Residue replacements in a minibinder against a DUF2288 domain protein

The starting design was a 79-residue helical minibinder, modelled with its first and third helices lying against a DUF2288 domain-containing protein from a Cellvibrionales bacterium.

Target sequence: MNDNMLDNIYEQTSKIAWRELARFFAGGKVLLVDNSLNLVEVAAAVSSDSTKVVSQWVGANQLAAVSDEQALDWHQKDEHLWAVVTAPWVLVQLIKKQ

Starting binder sequence: SRARRVILRLMIKTLLRRIRKRKRKAREAGDRELERRLEELERRIEENADSMTEEEFEAFVEEFEEIIREFRRRARRRR

In silico complex, binder last:
Amino acid sequence: MNDNMLDNIYEQTSKIAWRELARFFAGGKVLLVDNSLNLVEVAAAVSSDSTKVVSQWVGANQLAAVSDEQALDWHQKDEHLWAVVTAPWVLVQLIKKQ
Amino acid sequence: SRARRVILRLMIKTLLRRIRKRKRKAREAGDRELERRLEELERRIEENADSMTEEEFEAFVEEFEEIIREFRRRARRRR
């Protein structure tokens, strides 16, 4: 993984309404990245088949599926998230608000 | 790839959890037909979990969603 790959992924990352992701959630394609992780770095690791670190994140629940309850809550609140595609998955991360 | 299989296994487990939750709700509501349909789907997923492709996973998710839509339509007609 190199800085050029990370810059490209950063440029492809977008803010999007959860409601725009409904079809991907229905297809079982959405992964939630915990805010303790860097979304761009996670996308890069998935894209480069970095099995050890992906396994560690899944085991720690830092890379996880979106639950039905969470999806409903985000829909009702018109939540917006950072999103990046690592086909066939869509990785999302909550936007930090302070 | 192996990282994609790790992720797929996570997503299969999540689908099974979703199915089991809806199965419990169907049982509590006395909807035996829905419960039976979900039990059959659950078994089929469990039987294929180790060999399931991403395309097969997507098809199972679509089947689950269609089952839920079908039974919601039936419930609305009874009201």
């Amino acid at each position: 993984m190199n800085d050029n790959m990370l810059d490209n992924i950063y440029e492809q990352t977008s803010k999007i309404a959860w409601r725009e992701l409904a079809r991907f959630f229905a297809g079982g394609k959405v992964l939630l990245v915990d805010n303790s992780l860097n979304l761009v770095e996670v996308a890069a690791a998935v894209s480069s088949d970095s099995t050890k670190v992906v396994s560690q994140w899944v085991g720690a629940n830092q890379l996880a599926a979106v639950s039905d309850e969470q999806a409903l809550d985000w829909h009702q609140k018109d939540e917006h998230l950072w999103a990046v595609v690592t086909a066939p998955w869509v990785l999302v991360q909550l936007i930090k608000k302070q | 790839s192996r990282a994609r299989r790790v992720i797929l296994r996570l997503m299969i487990k999540t689908l099974l959890r979703r199915i089991r939750k809806r199965k419990r709700k169907a049982r509590e509501a006395g909807d035996r037909e829905l419960e039976r349909r979900l039990e059959e789907l659950e078994r089929r997923i469990e039987e294929n979990a180790d060999s399931m492709t991403e395309e097969e996973f997507e098809a199972f998710v679509e089947e689950f969603e269609e089952i839920i839509r079908e039974f919601r339509r039936r419930a609305r007609r009874r009201r």

The binder's first three residues sat at the target's Asp49 and Thr51, held by hydrogen bonds. Further along helix 1, Val6, Ile7, Leu10, Met11 and Thr14 covered a nonpolar patch formed by the target's Leu31, Val46, Val54, Val58, Ala64, Ala65 and Trp89. Beyond that, the binder's Arg18 and Lys21 made salt bridges to the target's Asp68 and Glu69. Helix 3 laid Glu54, Phe57, Glu58 and Val61 against the target's Pro88 and its stretch from Gly27 to Lys29.

All structures and changes in binding described here were computed, and none was checked by experiment. Each trial made one replacement in the working design, meaning the best design up to that point, and was compared with it.

Trial 1. The binder's Arg18, in helix 1, formed a salt bridge with the target's Asp68. With Arg18 to Tyr, the design came out far behind in the prediction, and the starting design stayed in place. The variant could not be placed on the target with confidence, so there were no new contacts to interpret. Tyrosine has neither the positive charge nor the flexible reach of arginine, and losing the pairing with Asp68 was a plausible cause.

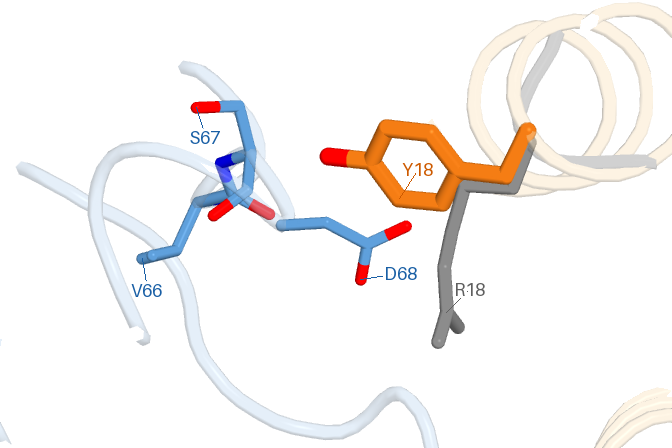
Arg18 to Tyr near the target's Val66, Ser67 and Asp68, with the variant laid onto the earlier design's pose, the old side chain in gray, the new one in orange and target residues in blue. In every panel, a dashed line is a polar contact in that particular model; a bond that most other predictions lack is treated as absent in the text.

Trial 2. Phe57 to Tyr added a hydroxyl to a helix 3 ring that rested against the target's Gly28. The variant was predicted to bind much more tightly and became the working design. Tyr57 kept the contact with Gly28, made a hydrogen bond to its backbone and also reached the target's Trp89. Glycine has no side chain to shield its backbone, so it probably suited a residue that could both lie flat against it and offer a polar group.

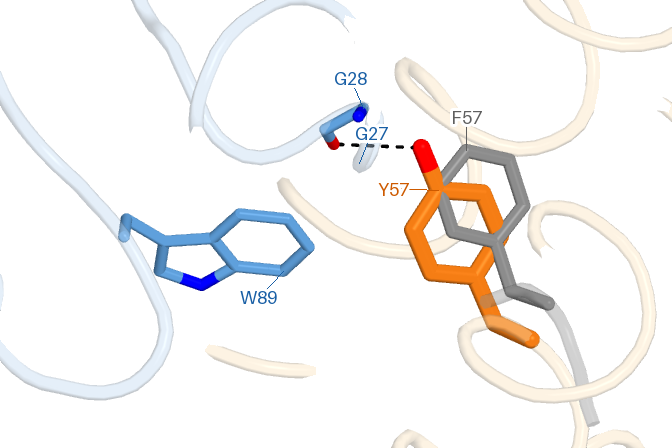
Phe57 to Tyr, shown with the target's Gly27, Gly28 and Trp89.

Trial 3. Near the start of helix 1, Arg4 only grazed the target's Asp49, Ala87 and Pro88. Arg4 to Asn came out ahead in the prediction and was carried forward alongside Tyr57. The new amide formed a hydrogen bond with the target's Trp89. Elsewhere, the binder's Val6 gained contact with the target's Ser55, while Tyr57 lost its contact with Trp89. The likely benefit was that a short polar side chain found a definite partner where a long, mobile one had done little.

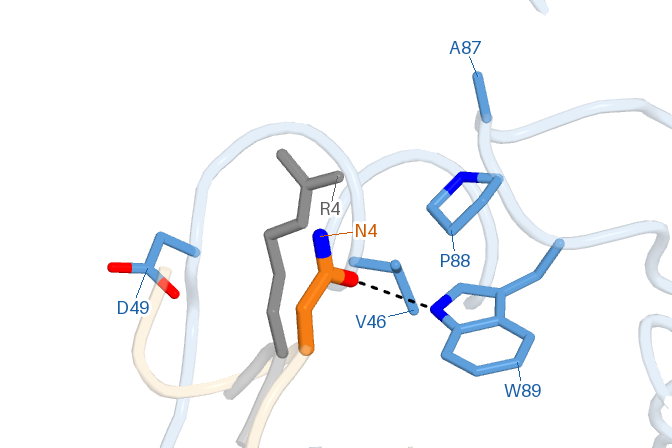
Arg4 to Asn among the target's Val46, Asp49, Ala87, Pro88 and Trp89.

Trial 4. Met11 to Phe changed a helix 1 residue that lay against the target's Leu31, Ala65 and Trp89. Predicted binding was much weaker, and the methionine stayed. Phe11 kept those neighbours and added the target's Gly28, Lys29 and Val30. The binder's Asn4 also pressed closer to Trp89, but Ile7 lost a contact it had by then with the target's Leu63. Touching more of the target evidently did not mean fitting it better: a rigid ring may have crowded a space to which flexible methionine could adapt.

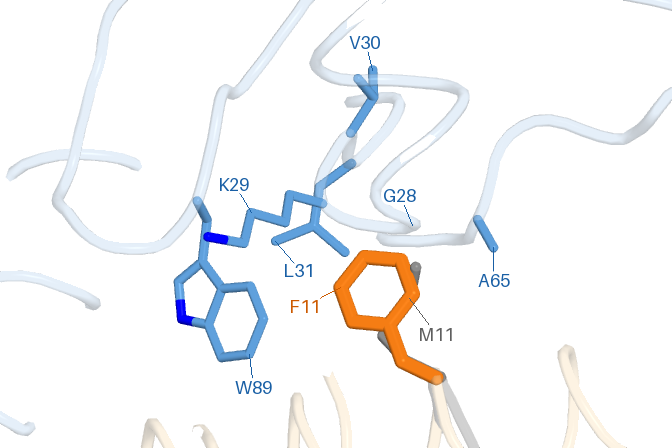
Met11 to Phe, with the target's Gly28, Lys29, Val30, Leu31, Ala65 and Trp89.

Trial 5. The binder's Tyr57 lay on the target's Gly28 and was hydrogen bonded to its backbone. Tyr57 to Phe restored the original residue, this time with Asn4 present. The design came out behind in the prediction, so the tyrosine was retained. The ring still touched Gly28, but the hydrogen bond was gone. Since the two residues differ only by the hydroxyl, this supported the idea that the bond to the backbone was behind the gain in trial 2.

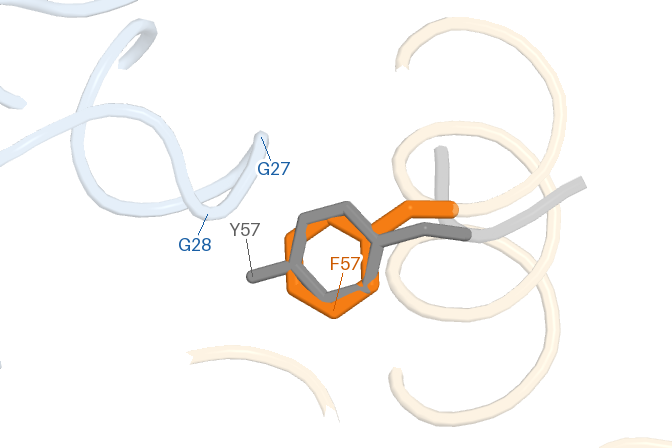
Tyr57 to Phe beside the target's Gly27 and Gly28.

Trial 6. Tyr57 to Leu put a branched aliphatic side chain at the same helix 3 position, in place of the ring and hydroxyl that engaged the target's Gly28. This variant was predicted to bind much more weakly and was dropped. Leu57 scarcely reached Gly28, and new contacts from the binder's Glu54 to the target's Trp89 and from Val61 to Gly28 did not compensate. The loss was larger than with phenylalanine, which suggested that the flat ring mattered in addition to the hydrogen bond.

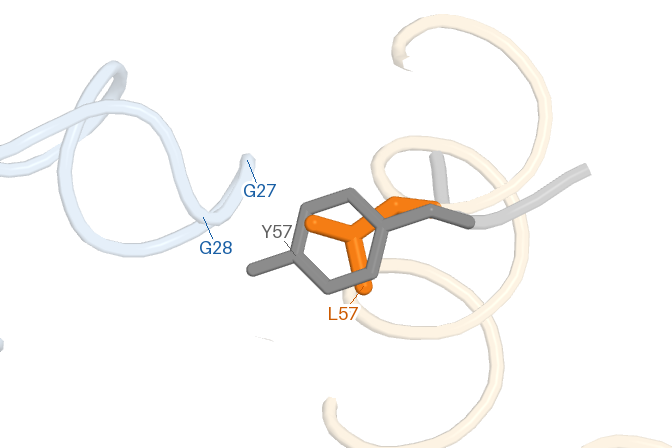
Tyr57 to Leu, with the target's Gly27 and Gly28.

Trial 7. In helix 1, Leu10 sat against the target's Val58 and Ala64. Leu10 to Phe fell far behind in the prediction, leaving the working design as it was. Phe10 kept both contacts and extended to the target's Ala65. The binder's Val61 picked up Gly28, but Val6, a helical turn from the replacement, lost contact with the target's Val58. The larger ring may have propped the helix away from the surface and loosened the packing next to it.

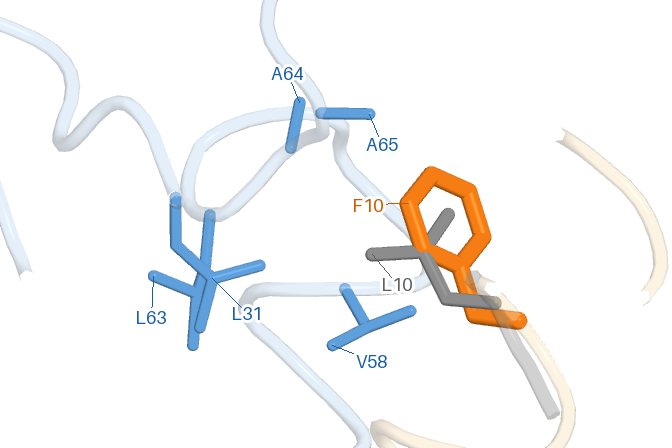
Leu10 to Phe, shown with the target's Leu31, Val58, Leu63, Ala64 and Ala65.

Trial 8. Leu10 to Val shortened the same side chain, which had spanned the target's Val58 and Ala64. The prediction was for much weaker binding, and leucine was kept. Val10 still touched Val58 but no longer reached Ala64. It probably left a gap, and its branching close to the backbone also makes valine less comfortable in a helix. With both a larger and a smaller nonpolar residue faring badly, this spot appeared to be closely matched to leucine's size and shape.

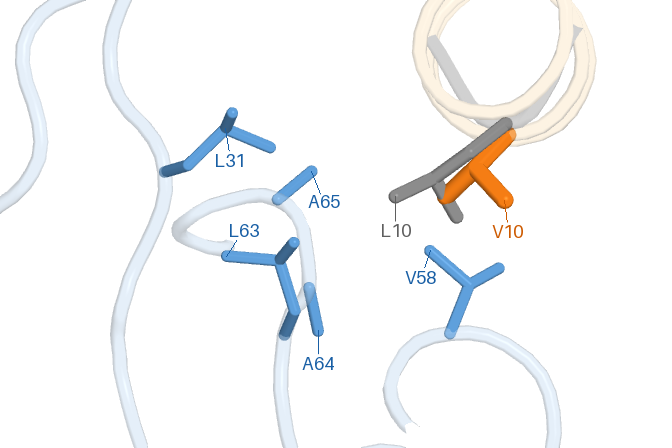
Leu10 to Val, shown with the target's Leu31, Val58, Leu63, Ala64 and Ala65.

Trial 9. Val61 to Thr exchanged a methyl group for a hydroxyl on a helix 3 residue that touched the target's Gly27. It came out far behind in the prediction and was not adopted. Thr61 touched Gly27 just as valine had, so the contacts did not explain the drop. One possibility was that the hydroxyl became partly buried, giving up its bonds to water without gaining a partner on the target.

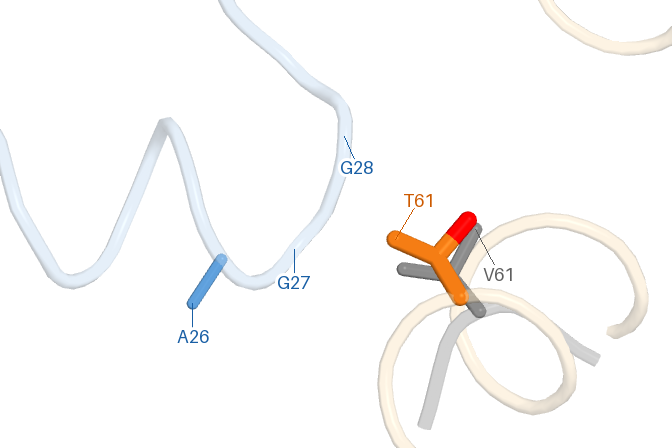
Val61 to Thr near the target's Ala26, Gly27 and Gly28.

Trial 10. The binder's Glu54, in helix 3, leaned on the target's Pro88 and made no salt bridge across the interface. With Glu54 to Met, the design was predicted to bind more tightly, and Met54 joined Asn4 and Tyr57 in the working design. Methionine kept the Pro88 contact and added the target's Lys29 and Trp89. Proline, tryptophan and the stem of a lysine all offer nonpolar surface, which a flexible, uncharged side chain probably covered better than a carboxylate could.

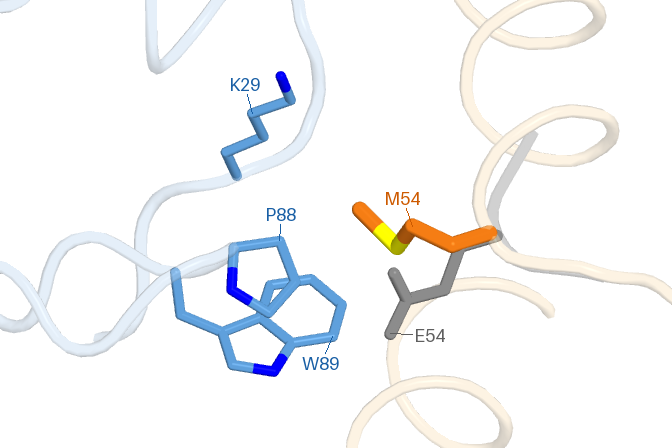
Glu54 to Met, with the target's Lys29, Pro88 and Trp89.

Trial 11. Val6 to Ile added one carbon to a helix 1 residue in contact with the target's Ser55 and Val58. Predicted binding was about the same, so valine remained. Ile6 kept those contacts and also reached the target's Thr51, while the binder's Ala3 lost its backbone hydrogen bond to that threonine. The small gain and the small loss may have cancelled.

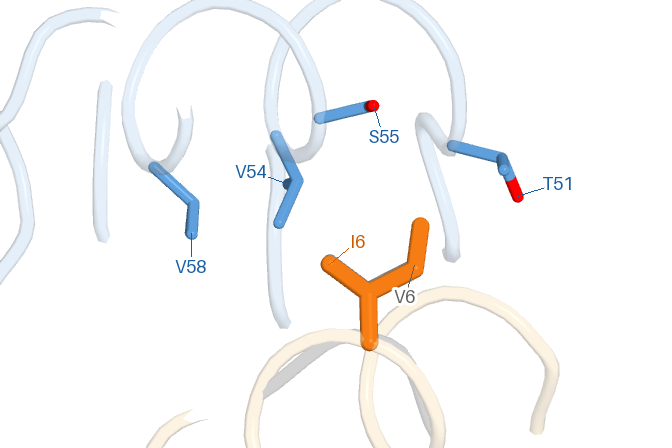
Val6 to Ile beside the target's Thr51, Val54, Ser55 and Val58.

Trial 12. At the start of helix 1, Arg2 made a backbone hydrogen bond to the target's Asp49 and rested against Thr51. Arg2 to Gln came out level in the prediction and was not carried forward. Gln2 preserved both interactions. A bond made through the backbone needs no particular side chain, and the arginine had not formed a salt bridge with Asp49, which probably explained why its charge was not missed.

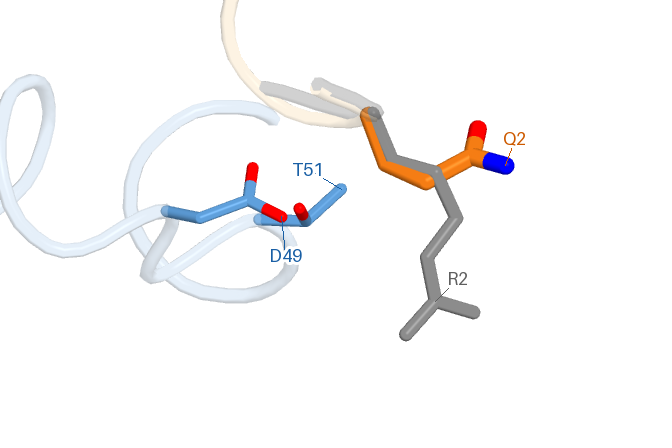
Arg2 to Gln, with the target's Asp49 and Thr51.

Trial 13. Arg2 to Asn put a shorter amide at that same position next to the target's Asp49 and Thr51. Again the prediction hardly moved, and the working design kept its arginine. Asn2 retained the backbone hydrogen bond and the Thr51 contact, suggesting that length mattered as little here as charge did.

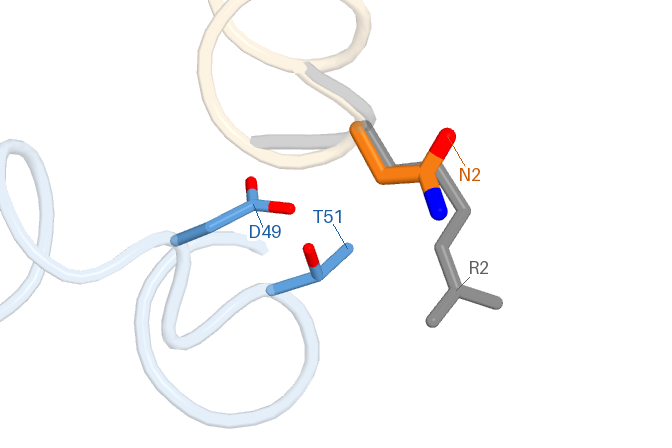
Arg2 to Asn, with the target's Asp49 and Thr51.

Trial 14. Glu58, in helix 3 of the binder, lay along the target's Lys29 and formed a salt bridge with it. Glu58 to Asp was predicted to bind about as well, and the glutamate was left in place. Asp58 kept the salt bridge without the accompanying packing, and the binder's Met11 lost contact with the target's Leu31. The charge pairing may have been what counted, with the flexible lysine able to meet either acid.

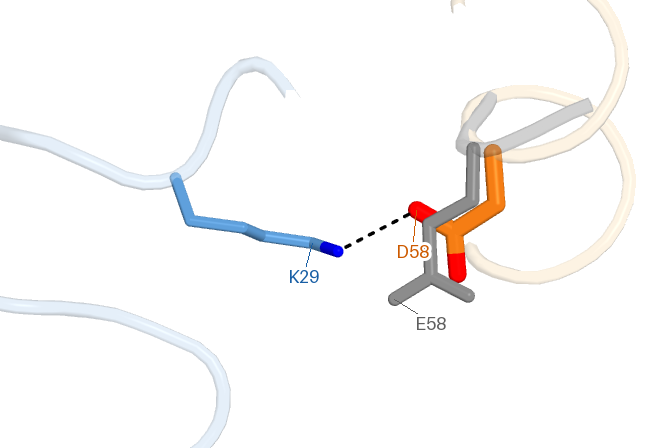
Glu58 to Asp opposite the target's Lys29.

Trial 15. Tyr57 to Leu was tried again, now with Met54 nearby, replacing the residue that lay on the target's Gly28 and bonded to its backbone. The variant came out far behind in the prediction, and Tyr57 stayed. Leucine again made only marginal contact with Gly28, although the binder's Met11 now touched that glycine. The extra packing from Met54 apparently could not stand in for the ring and its hydrogen bond.

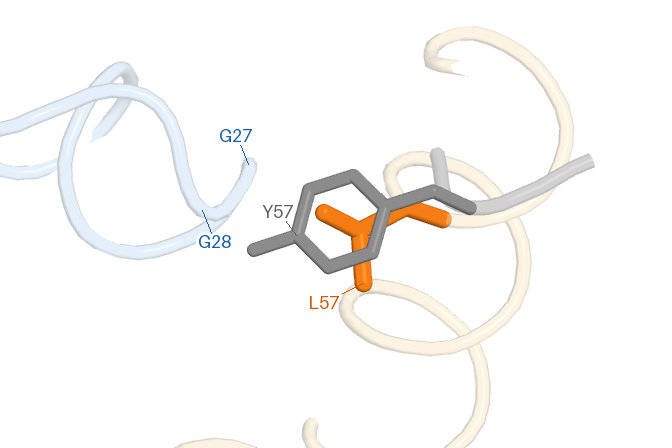
Tyr57 to Leu in the design carrying Met54, with the target's Gly27 and Gly28.

Trial 16. Arg2 to His placed a ring at the helix 1 position whose backbone bonded to the target's Asp49 and which touched Thr51. There was no appreciable change in predicted binding, and the replacement was not kept. His2 maintained both interactions, and far along the chain the binder's Glu65 gained a contact with the target's Ala26. Together with glutamine and asparagine, this pointed to a position that worked mainly through its backbone.

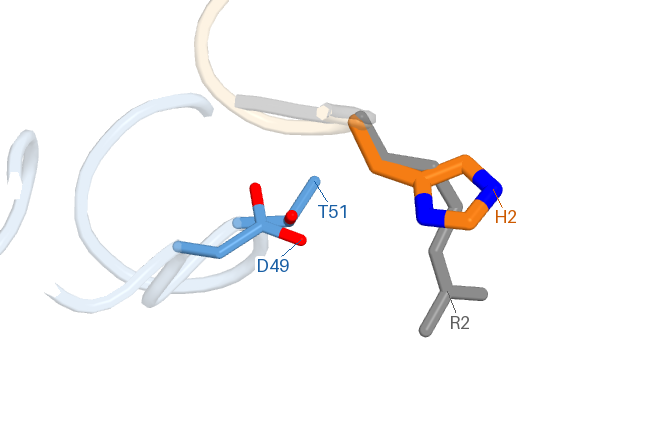
Arg2 to His, with the target's Asp49 and Thr51.

Trial 17. In the working design, Leu8 of helix 1 touched the target's Trp89. Leu8 to Tyr was predicted to bind more weakly, so leucine was retained. Tyr8 also touched Trp89 but found no new partner, and the adjacent Ile7 lost contact with the target's Leu63. The bulkier side chain may have shifted the helix enough to disturb that packing.

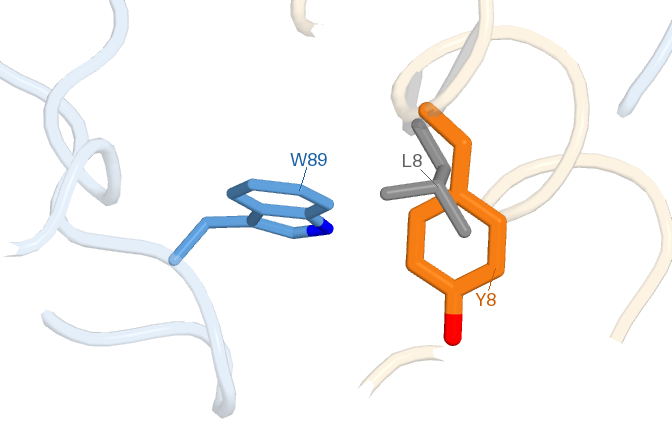
Leu8 to Tyr beside the target's Trp89.

The best design overall was the one reached in trial 10, carrying Arg4 to Asn, Glu54 to Met and Phe57 to Tyr. It was predicted to bind much more tightly than the starting design, and its interface was modelled with confidence.

Final binder sequence: SRANRVILRLMIKTLLRRIRKRKRKAREAGDRELERRLEELERRIEENADSMTMEEYEAFVEEFEEIIREFRRRARRRR

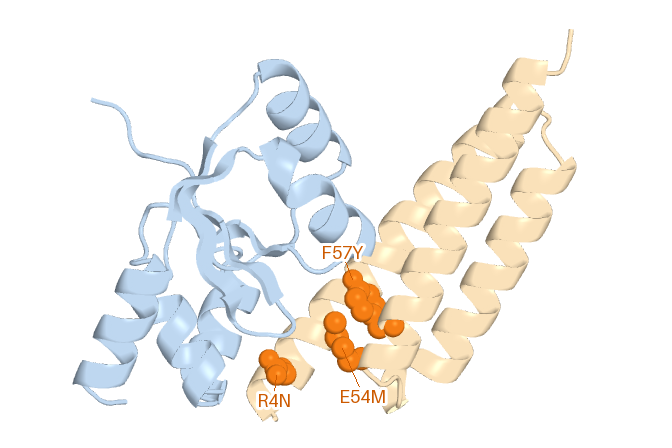
The whole final complex, with the target in pale blue, the binder in pale orange and the side chains that differ from the start as orange spheres.

For this target, the predictions favored a binder whose first helix covered the nonpolar patch with closely fitting side chains: leucine at positions 8 and 10, methionine at 11, and valine or isoleucine at 6. Ile7 lay in the middle of that patch, though it was never varied. At the target's glycines they favored tyrosine at binder position 57, supplying both a ring and a hydrogen bond to the Gly28 backbone, and nonpolar valine at 61. Around the target's Trp89, they preferred a short hydrogen-bonding asparagine at position 4 and a flexible, nonpolar methionine at 54.

Among the charged positions, the predictions supported keeping the binder's Arg18 opposite the target's Asp68, and accepted either acid at position 58 opposite Lys29. The salt bridge from Lys21 to the target's Glu69 persisted but was not tested, and position 2 tolerated every polar side chain tried. The replacements to avoid, on this computed evidence, were aromatic rings at positions 8, 10, 11 and 18, a shorter side chain at 10, a hydroxyl at 61, and loss of the tyrosine's hydroxyl or ring at 57.